# Minibinder mutations against a Moraxellaceae head decoration protein

The target is a head decoration protein from Moraxellaceae.

Target sequence: MSQVVTGTIENKQLVVGDGVRTENAKVKTATAYKRGDLLNVSADNVADHPVVTEGVVGEWNAIAVSDFTAAQSTYHAANNLEMPIYVQGPFDIAVVTVNGTPLTTAQYDAVRAQALKNKIELRKVVGN

Starting binder: SFERDLDRYLKRYFRRRGADIDFRLDGEFMHFTLRPDRPVSRQTAAQTVRLLLDEHSREEASR

The predicted pose of the binder on its target:
Amino acid sequence: MSQVVTGTIENKQLVVGDGVRTENAKVKTATAYKRGDLLNVSADNVADHPVVTEGVVGEWNAIAVSDFTAAQSTYHAANNLEMPIYVQGPFDIAVVTVNGTPLTTAQYDAVRAQALKNKIELRKVVGN
Amino acid sequence: SFERDLDRYLKRYFRRRGADIDFRLDGEFMHFTLRPDRPVSRQTAAQTVRLLLDEHSREEASR
């Protein structure tokens, strides 16, 4: 007969304009990802969380599209399955995170400056 | 209304593909029920709905 599929998703207003592109990336085993996480996708196409050293956010080049639990990531890594990532477009800097933790306003300028190396723009959205 | 416009958007997308969707907004969450035209995992369904929400938001921002 017919299948019925139910789900619950967060409806965050992460995307704030045109030009959004997605790709797929490999995940690290036992690693949780949250929608809006800044990601450092390696040359081997593996998405990791950027390192924060003394308040400075490390290199990033993508944004997580959706939540993945550590168990889901373990399964995907073991089976060579991937997850979607944003690689281009404008996003709300107030919604992005590093491993689930929002940026401080002190981090905004430096994190936004990295966007010049990427096709990702992090915007300061008024009245968000 | 935003919810009515979103409902129209999602239903148009899925019905053109032989499927149907219902949803309910509850704060910052959407609870959806999808009746797909072929088997789909819960994770794939959630990913598809997420991407459609992002596309809809982009179109609204462009108006």

All structures and binding effects described here are computed predictions; none is a laboratory measurement.

## The binder's second strand, loop and second helix

The first mutant combines M30L in the second strand, P36S in the following loop and R50Q in the second helix. Basically, these mutations push predicted binding nowhere, and the starting design remains the reference for comparison. That design cannot be placed reliably on the target, so its contacts are unknown. In the mutant, Leu30 and Ser36 form backbone hydrogen bonds with target Ile9 and Gln3, respectively. Gln50 lies against target Ile9 and Arg35 and bonds to the Glu10 backbone. These contacts do not explain the lack of gain.

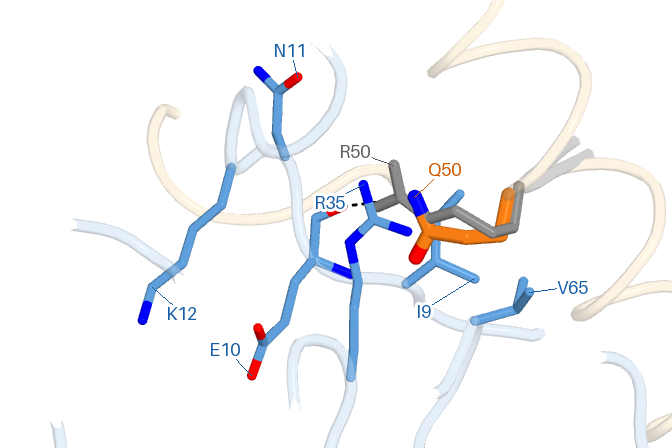
R50Q beside target Ile9, Glu10 and Arg35, with the old side chain gray, the new one orange and target residues blue. Dashes in these pictures mark polar contacts in a single prediction; the text goes by what most predictions agree on, which may be fewer bonds.

After F29R in the strand, V40L in the loop and A61E in the helix, the binder is predicted to hold the target about as tightly as the reference does. Its placement is still uncertain, leaving no contacts to interpret, and the mutations are dropped.

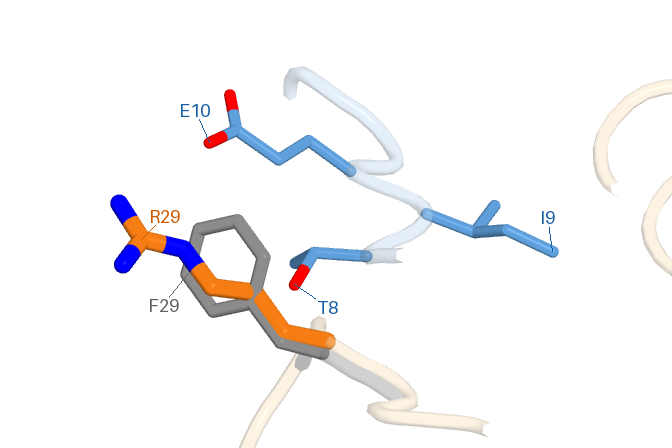
F29R near target Thr8, Ile9 and Glu10, with the old binder laid onto the new pose.

For the binder in complex with the target, S41T in the loop with R50Q and E59Q in the helix is a predicted affinity-enhancing change, and becomes the reference. Thr41 only grazes target Val5, and Gln59 makes no lasting contact. Gln50 again meets target Ile9, Arg35 and the Glu10 backbone. Removing a positive charge beside target Arg35 plausibly helps, but R50Q brings no net gain in the first mutant, so the accompanying mutations seem to matter.

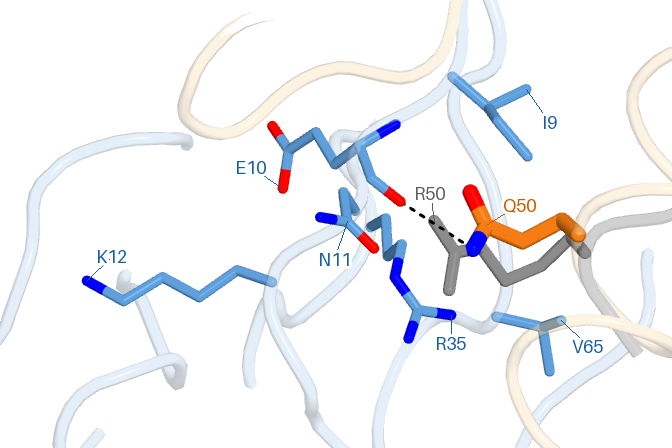
R50Q among target Ile9, Glu10, Arg35 and Val65.

## Along the helix face

Carrying A46Q and S57L, the binder is impaired in predicted binding relative to the reference. Where Ala46 only brushes target Ile9, Gln46 rests against Gly7 and Ile9 and bonds to the Thr8 backbone. Binder position 57, however, trades its backbone hydrogen bond and packing with target Gln13 for a faint touch on Asn11. That loss, or crowding at position 46, may outweigh the new contacts.

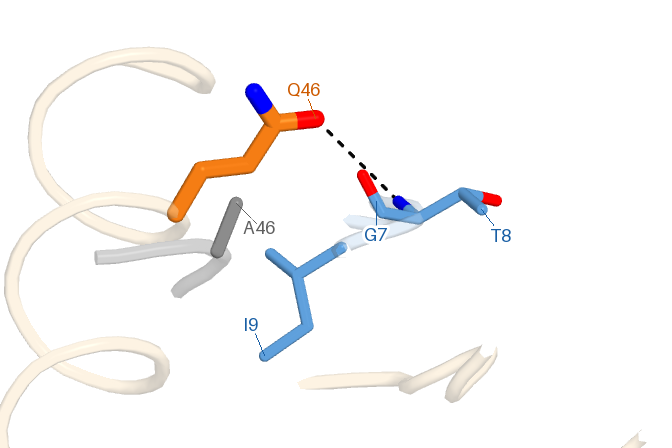
A46Q beside target Gly7, Thr8 and Ile9.

With Q47N and A61Y, this binder is predicted to grip the target far better, and it becomes the reference. Gln47 only skims target Ser66, Phe68 and Pro84, whereas the shorter Asn47 hydrogen-bonds to Ser66 and settles against the other two. Tyr61 keeps alanine's contact with target Val16 and extends to Gln13. A better-placed amide and a broader aromatic surface could both contribute.

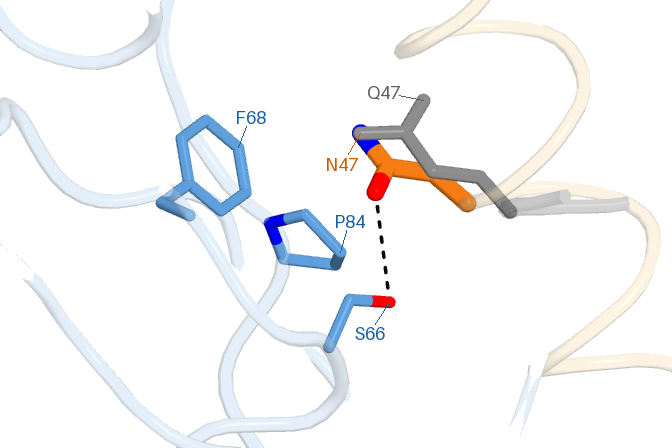
Q47N against target Ser66, Phe68 and Pro84.

## The helix against target Gln72, Asp18 and Ile9

Basically, Q43L with V49I pushes predicted binding downward. Gln43, early in the binder helix, touches target Phe68 and hydrogen-bonds to Gln72 and the Asp67 backbone. Leu43 contacts target Phe68, Gln72 and His76, but its hydrocarbon side chain can make neither bond. Ile49 meets target Ile9 as valine does. Elsewhere, binder Leu53 loses target Ile9 and binder Phe32 gains target Val5. The missing hydrogen bonds are a likely cost.

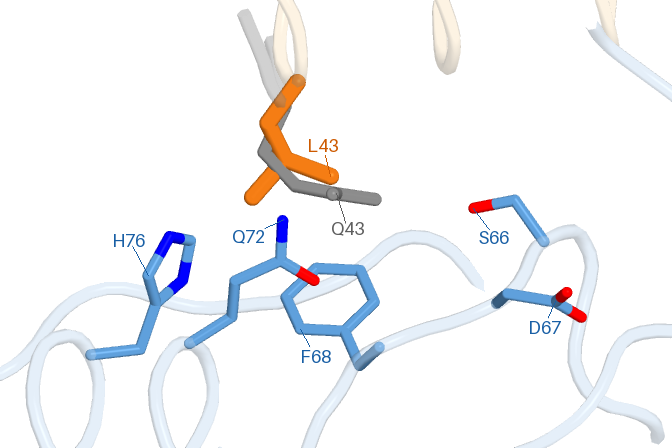
Q43L beside target Asp67, Phe68, Gln72 and His76.

After Q43N and S62N, the binder is expected to hold the target far more loosely than the reference does. Asn62, at the helix end, preserves serine's hydrogen bond to target Asp18. Asn43 still bonds to target Gln72 but loses Phe68 and the Asp67 backbone. An amide one carbon shorter apparently cannot span this site, though the two mutations are not separated.

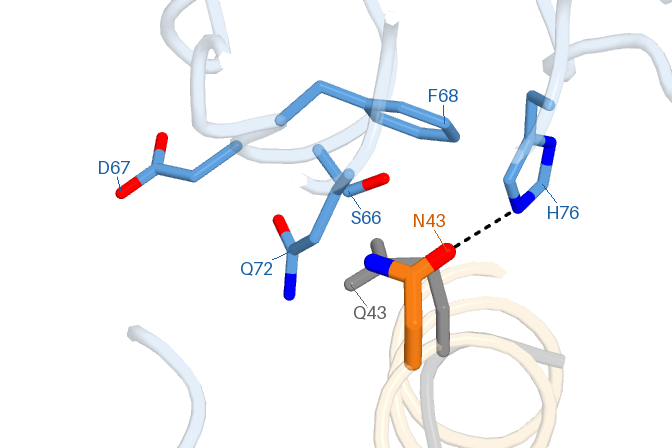
Q43N near target Asp67, Phe68 and Gln72.

In the modelled complex, the helix pair L51Y and R58W is a strongly affinity-reducing change. Leu51 nestles against target Val65 and Tyr86, while Tyr51 keeps only a glancing contact with Val65. Trp58 stays on target Val15 and Gly17 and touches Asp18, but cannot reproduce arginine's salt bridge to it. Binder Asn47 gains packing with target Ser66, yet binder Gln43 loses its contacts, suggesting that the bulky rings disturb the seating of the helix.

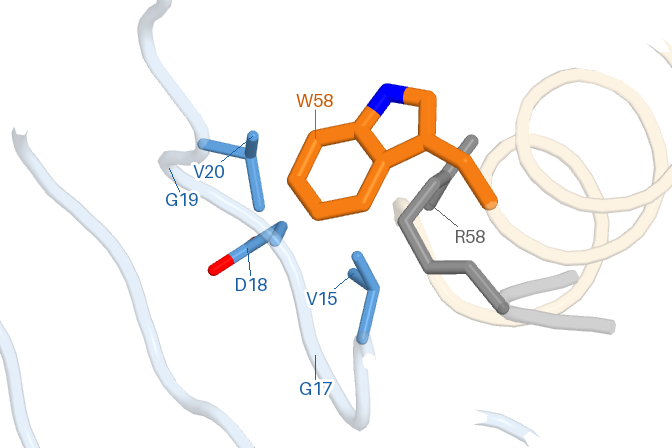
R58W beside target Val15, Gly17 and Asp18.

Carrying A46T and V49Y, the binder is greatly impaired in predicted binding. Thr46 sits more firmly on target Ile9 than alanine does, and Tyr49 keeps that same neighbor while adding a hydrogen bond to target Asn11. Contacts along the strand rearrange: binder His31, Phe32 and Pro36 lose packing with target Thr8, Thr6 and Gln3, respectively, as new contacts form with target Val4, Val5 and Ile9. Extra bulk on the helix may be displacing the strand pairing.

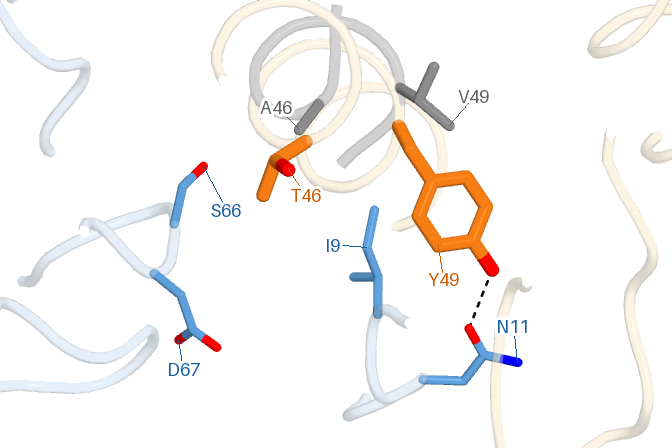
V49Y and A46T among target Ile9, Asn11, Ser66 and Asp67.

## The strands, loops and adjoining helix

With P36S, Q43L and S57N, this binder is predicted to grip the target far worse. In the loop, Ser36 exchanges proline's packing against target Gln3 and Val5 for a backbone bond to Gln3. Asn57 retains the backbone bond to target Gln13 and adds packing there, while Leu43 again forfeits glutamine's hydrogen bonds. That loss and a more flexible loop are plausible causes.

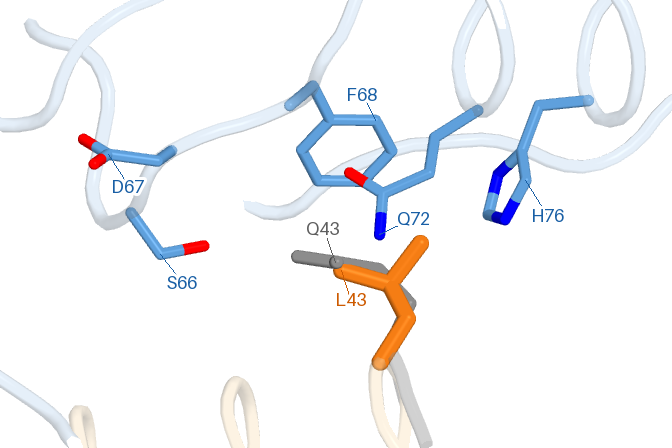
Q43L with target Asp67, Phe68, Gln72 and His76.

Basically, L25G in the first strand, R35F in the second and Q43S push predicted binding sharply downward. Gly25 gives up a slight contact with target Asn11, and binder Phe35 rests on target Val4, which the arginine only grazes. Ser43 touches target Gln72 and bonds to His76, but lacks glutamine's bonds to Asp67 and Gln72. Binder Ser57 also loses its bond to target Gln13. Beyond these losses, glycine may destabilize the binder's sheet.

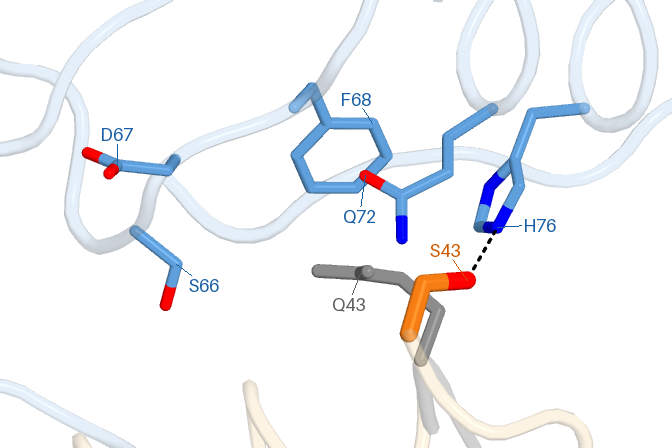
Q43S near target Asp67, Gln72 and His76.

After G27Y in the turn between the strands and T33Y and L34Q in the second strand, the binder is predicted to hold on far more loosely than the reference does. In the reference, Gly27 skims target Asn11, Thr33 rests on target Thr6, and Leu34 pairs backbones with target Val5. The mutant cannot be placed reliably, so its contacts offer no explanation. Replacing a turn glycine or a hydrophobic strand residue could upset the fold.

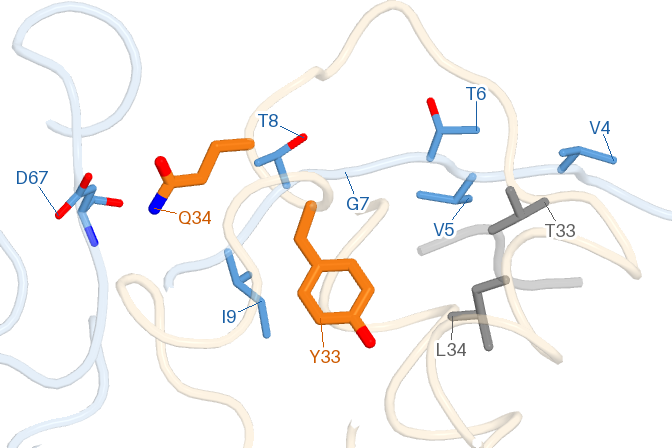
T33Y and L34Q along target Val4 to Ile9, with the mutant laid onto the reference's pose.

For the bound complex, the helix pair R42Q and S57N is a predicted affinity-enhancing change, and becomes the reference. Gln42 keeps arginine's contact with target Val5 and adds a hydrogen bond to the Thr6 backbone. Asn57 keeps the backbone bond to target Gln13 and gains a bond to Asn11. Both additions may help, although S57N also appears in the much weaker mutant with P36S and Q43L, where the Asn11 bond is absent.

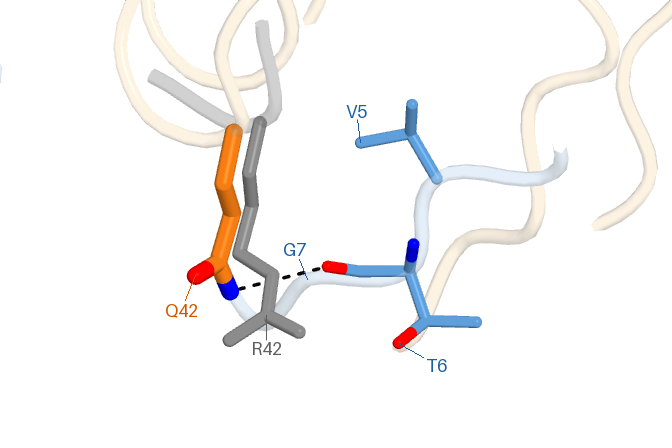
R42Q beside target Val5, Thr6 and Gly7.

## Around target Glu10 and Phe68

Carrying F29Y and Q43L, the binder is greatly impaired in predicted binding relative to the new reference. On the strand, Tyr29 covers target Thr8 and Glu10 just as phenylalanine does. Leu43 keeps glutamine's neighbors, target Phe68, Gln72 and His76, without its hydrogen bonds, and binder Asn47 loses contact with Phe68. The contact changes point toward position 43.

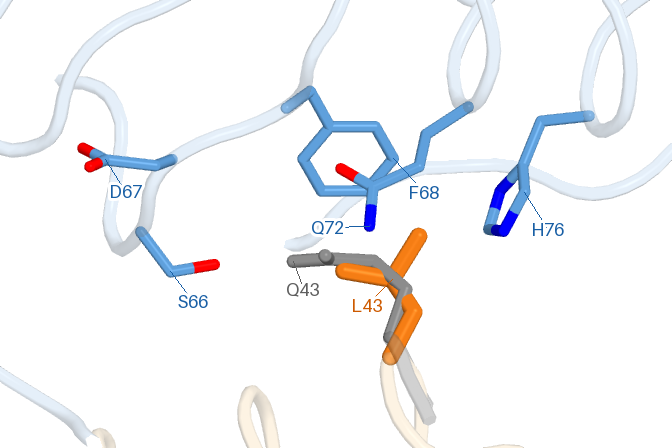
Q43L among target Asp67, Phe68, Gln72 and His76.

With Q50R and N57T, this binder is expected to grip the target far worse. Arg50 retains glutamine's contacts but brings a positive charge close to target Arg35. Thr57 loses the bonds to target Asn11 and Gln13, and binder Leu53 comes away from target Ile9. Charge repulsion and lost hydrogen bonds are both credible causes.

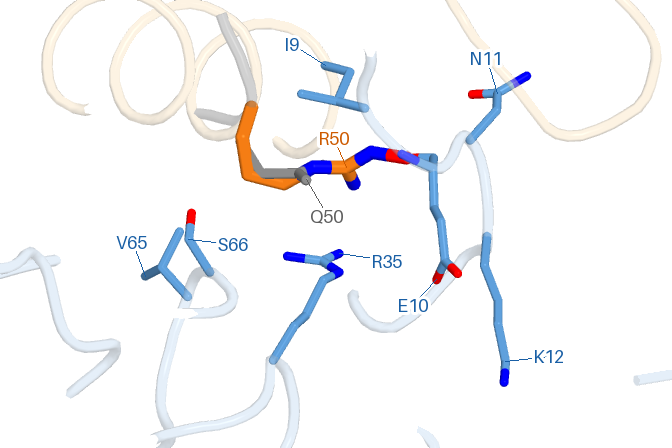
Q50R beside target Ile9, Glu10, Arg35 and Val65.

Basically, F29Y, M30L and Q43L push computed binding far downward. Leu30 preserves methionine's backbone pairing and packing with target Ile9, and Tyr29 stays on target Thr8 and Glu10. Once more, position 43 loses its hydrogen bonds and binder Asn47 leaves target Phe68. Adding M30L does not rescue the other two mutations.

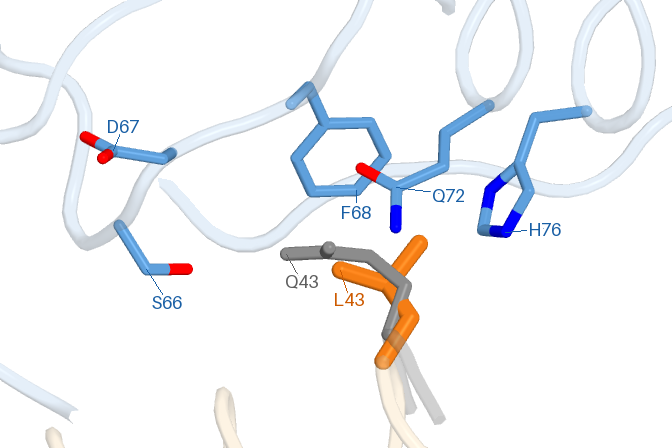
Q43L near target Ser66, Asp67, Phe68 and Gln72.

After F29H, A46E and Y61R, the binder is predicted to hold the target far more loosely than the reference does. His29 keeps the contacts with target Thr8 and Glu10. Glu46 reaches target Gly7, Ile9 and the Thr8 backbone, while binder Gln42 loses its bond to target Thr6. Arg61 bonds to target Gln13 but gives up tyrosine's contact with Val16. A charge in tight space at position 46 and lost hydrophobic cover at 61 could each be costly.

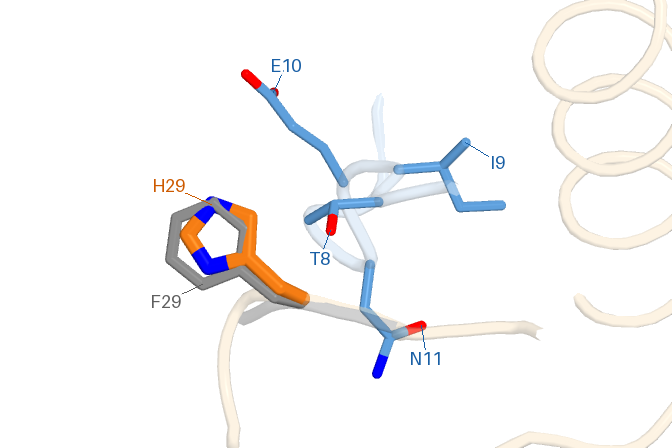
F29H beside target Thr8, Ile9, Glu10 and Asn11.

## The whole interface

The best design carries S41T, R42Q, Q47N, R50Q, S57N, E59Q and A61Y. It has a confidently modelled interface and is predicted to bind far better than the starting design.

Final binder: SFERDLDRYLKRYFRRRGADIDFRLDGEFMHFTLRPDRPVTQQTAANTVQLLLDEHNRQEYSR

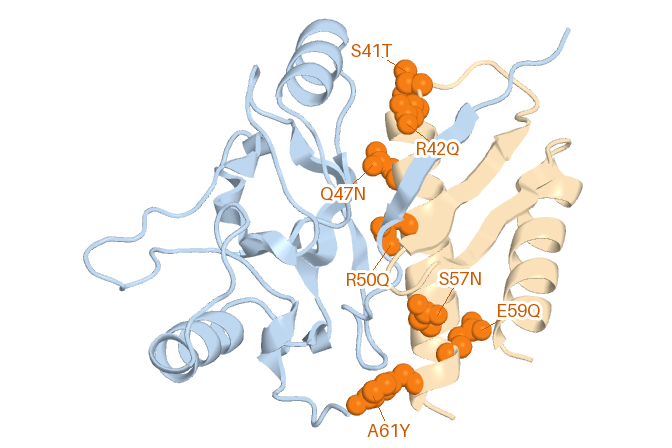
The final complex, with the target pale blue, the binder pale orange and side chains that differ from the start as orange spheres.

The predictions favor a binder that pairs backbones with the target's N-terminal strand: binder Glu28, Met30, Phe32 and Leu34 meet target Asn11, Ile9, Gly7 and Val5, respectively. On the helix alongside, they favor neutral amides of suitable length. Gln42 bonds to target Thr6, Gln43 spans target Asp67 and Gln72, Asn47 reaches target Ser66, Gln50 bonds to target Glu10, and Asn57 links target Asn11 and Gln13.

The favored design also sets aliphatic Val49 and Leu53 on target Ile9, Leu51 on target Val65, Pro84 and Tyr86, and aromatic Tyr61 over target Gln13 and Val16. Its charges are complementary, with Asp54 facing target Arg35 and Arg58 facing target Asp18.

The predictions disfavor shorter or hydrophobic replacements for binder Gln43, positive charge at 50, larger residues at 46 and 49, bulky rings at 51 and 58, and leucine or threonine at 57. Each of these preferences is inferred from mutants carrying several changes at once.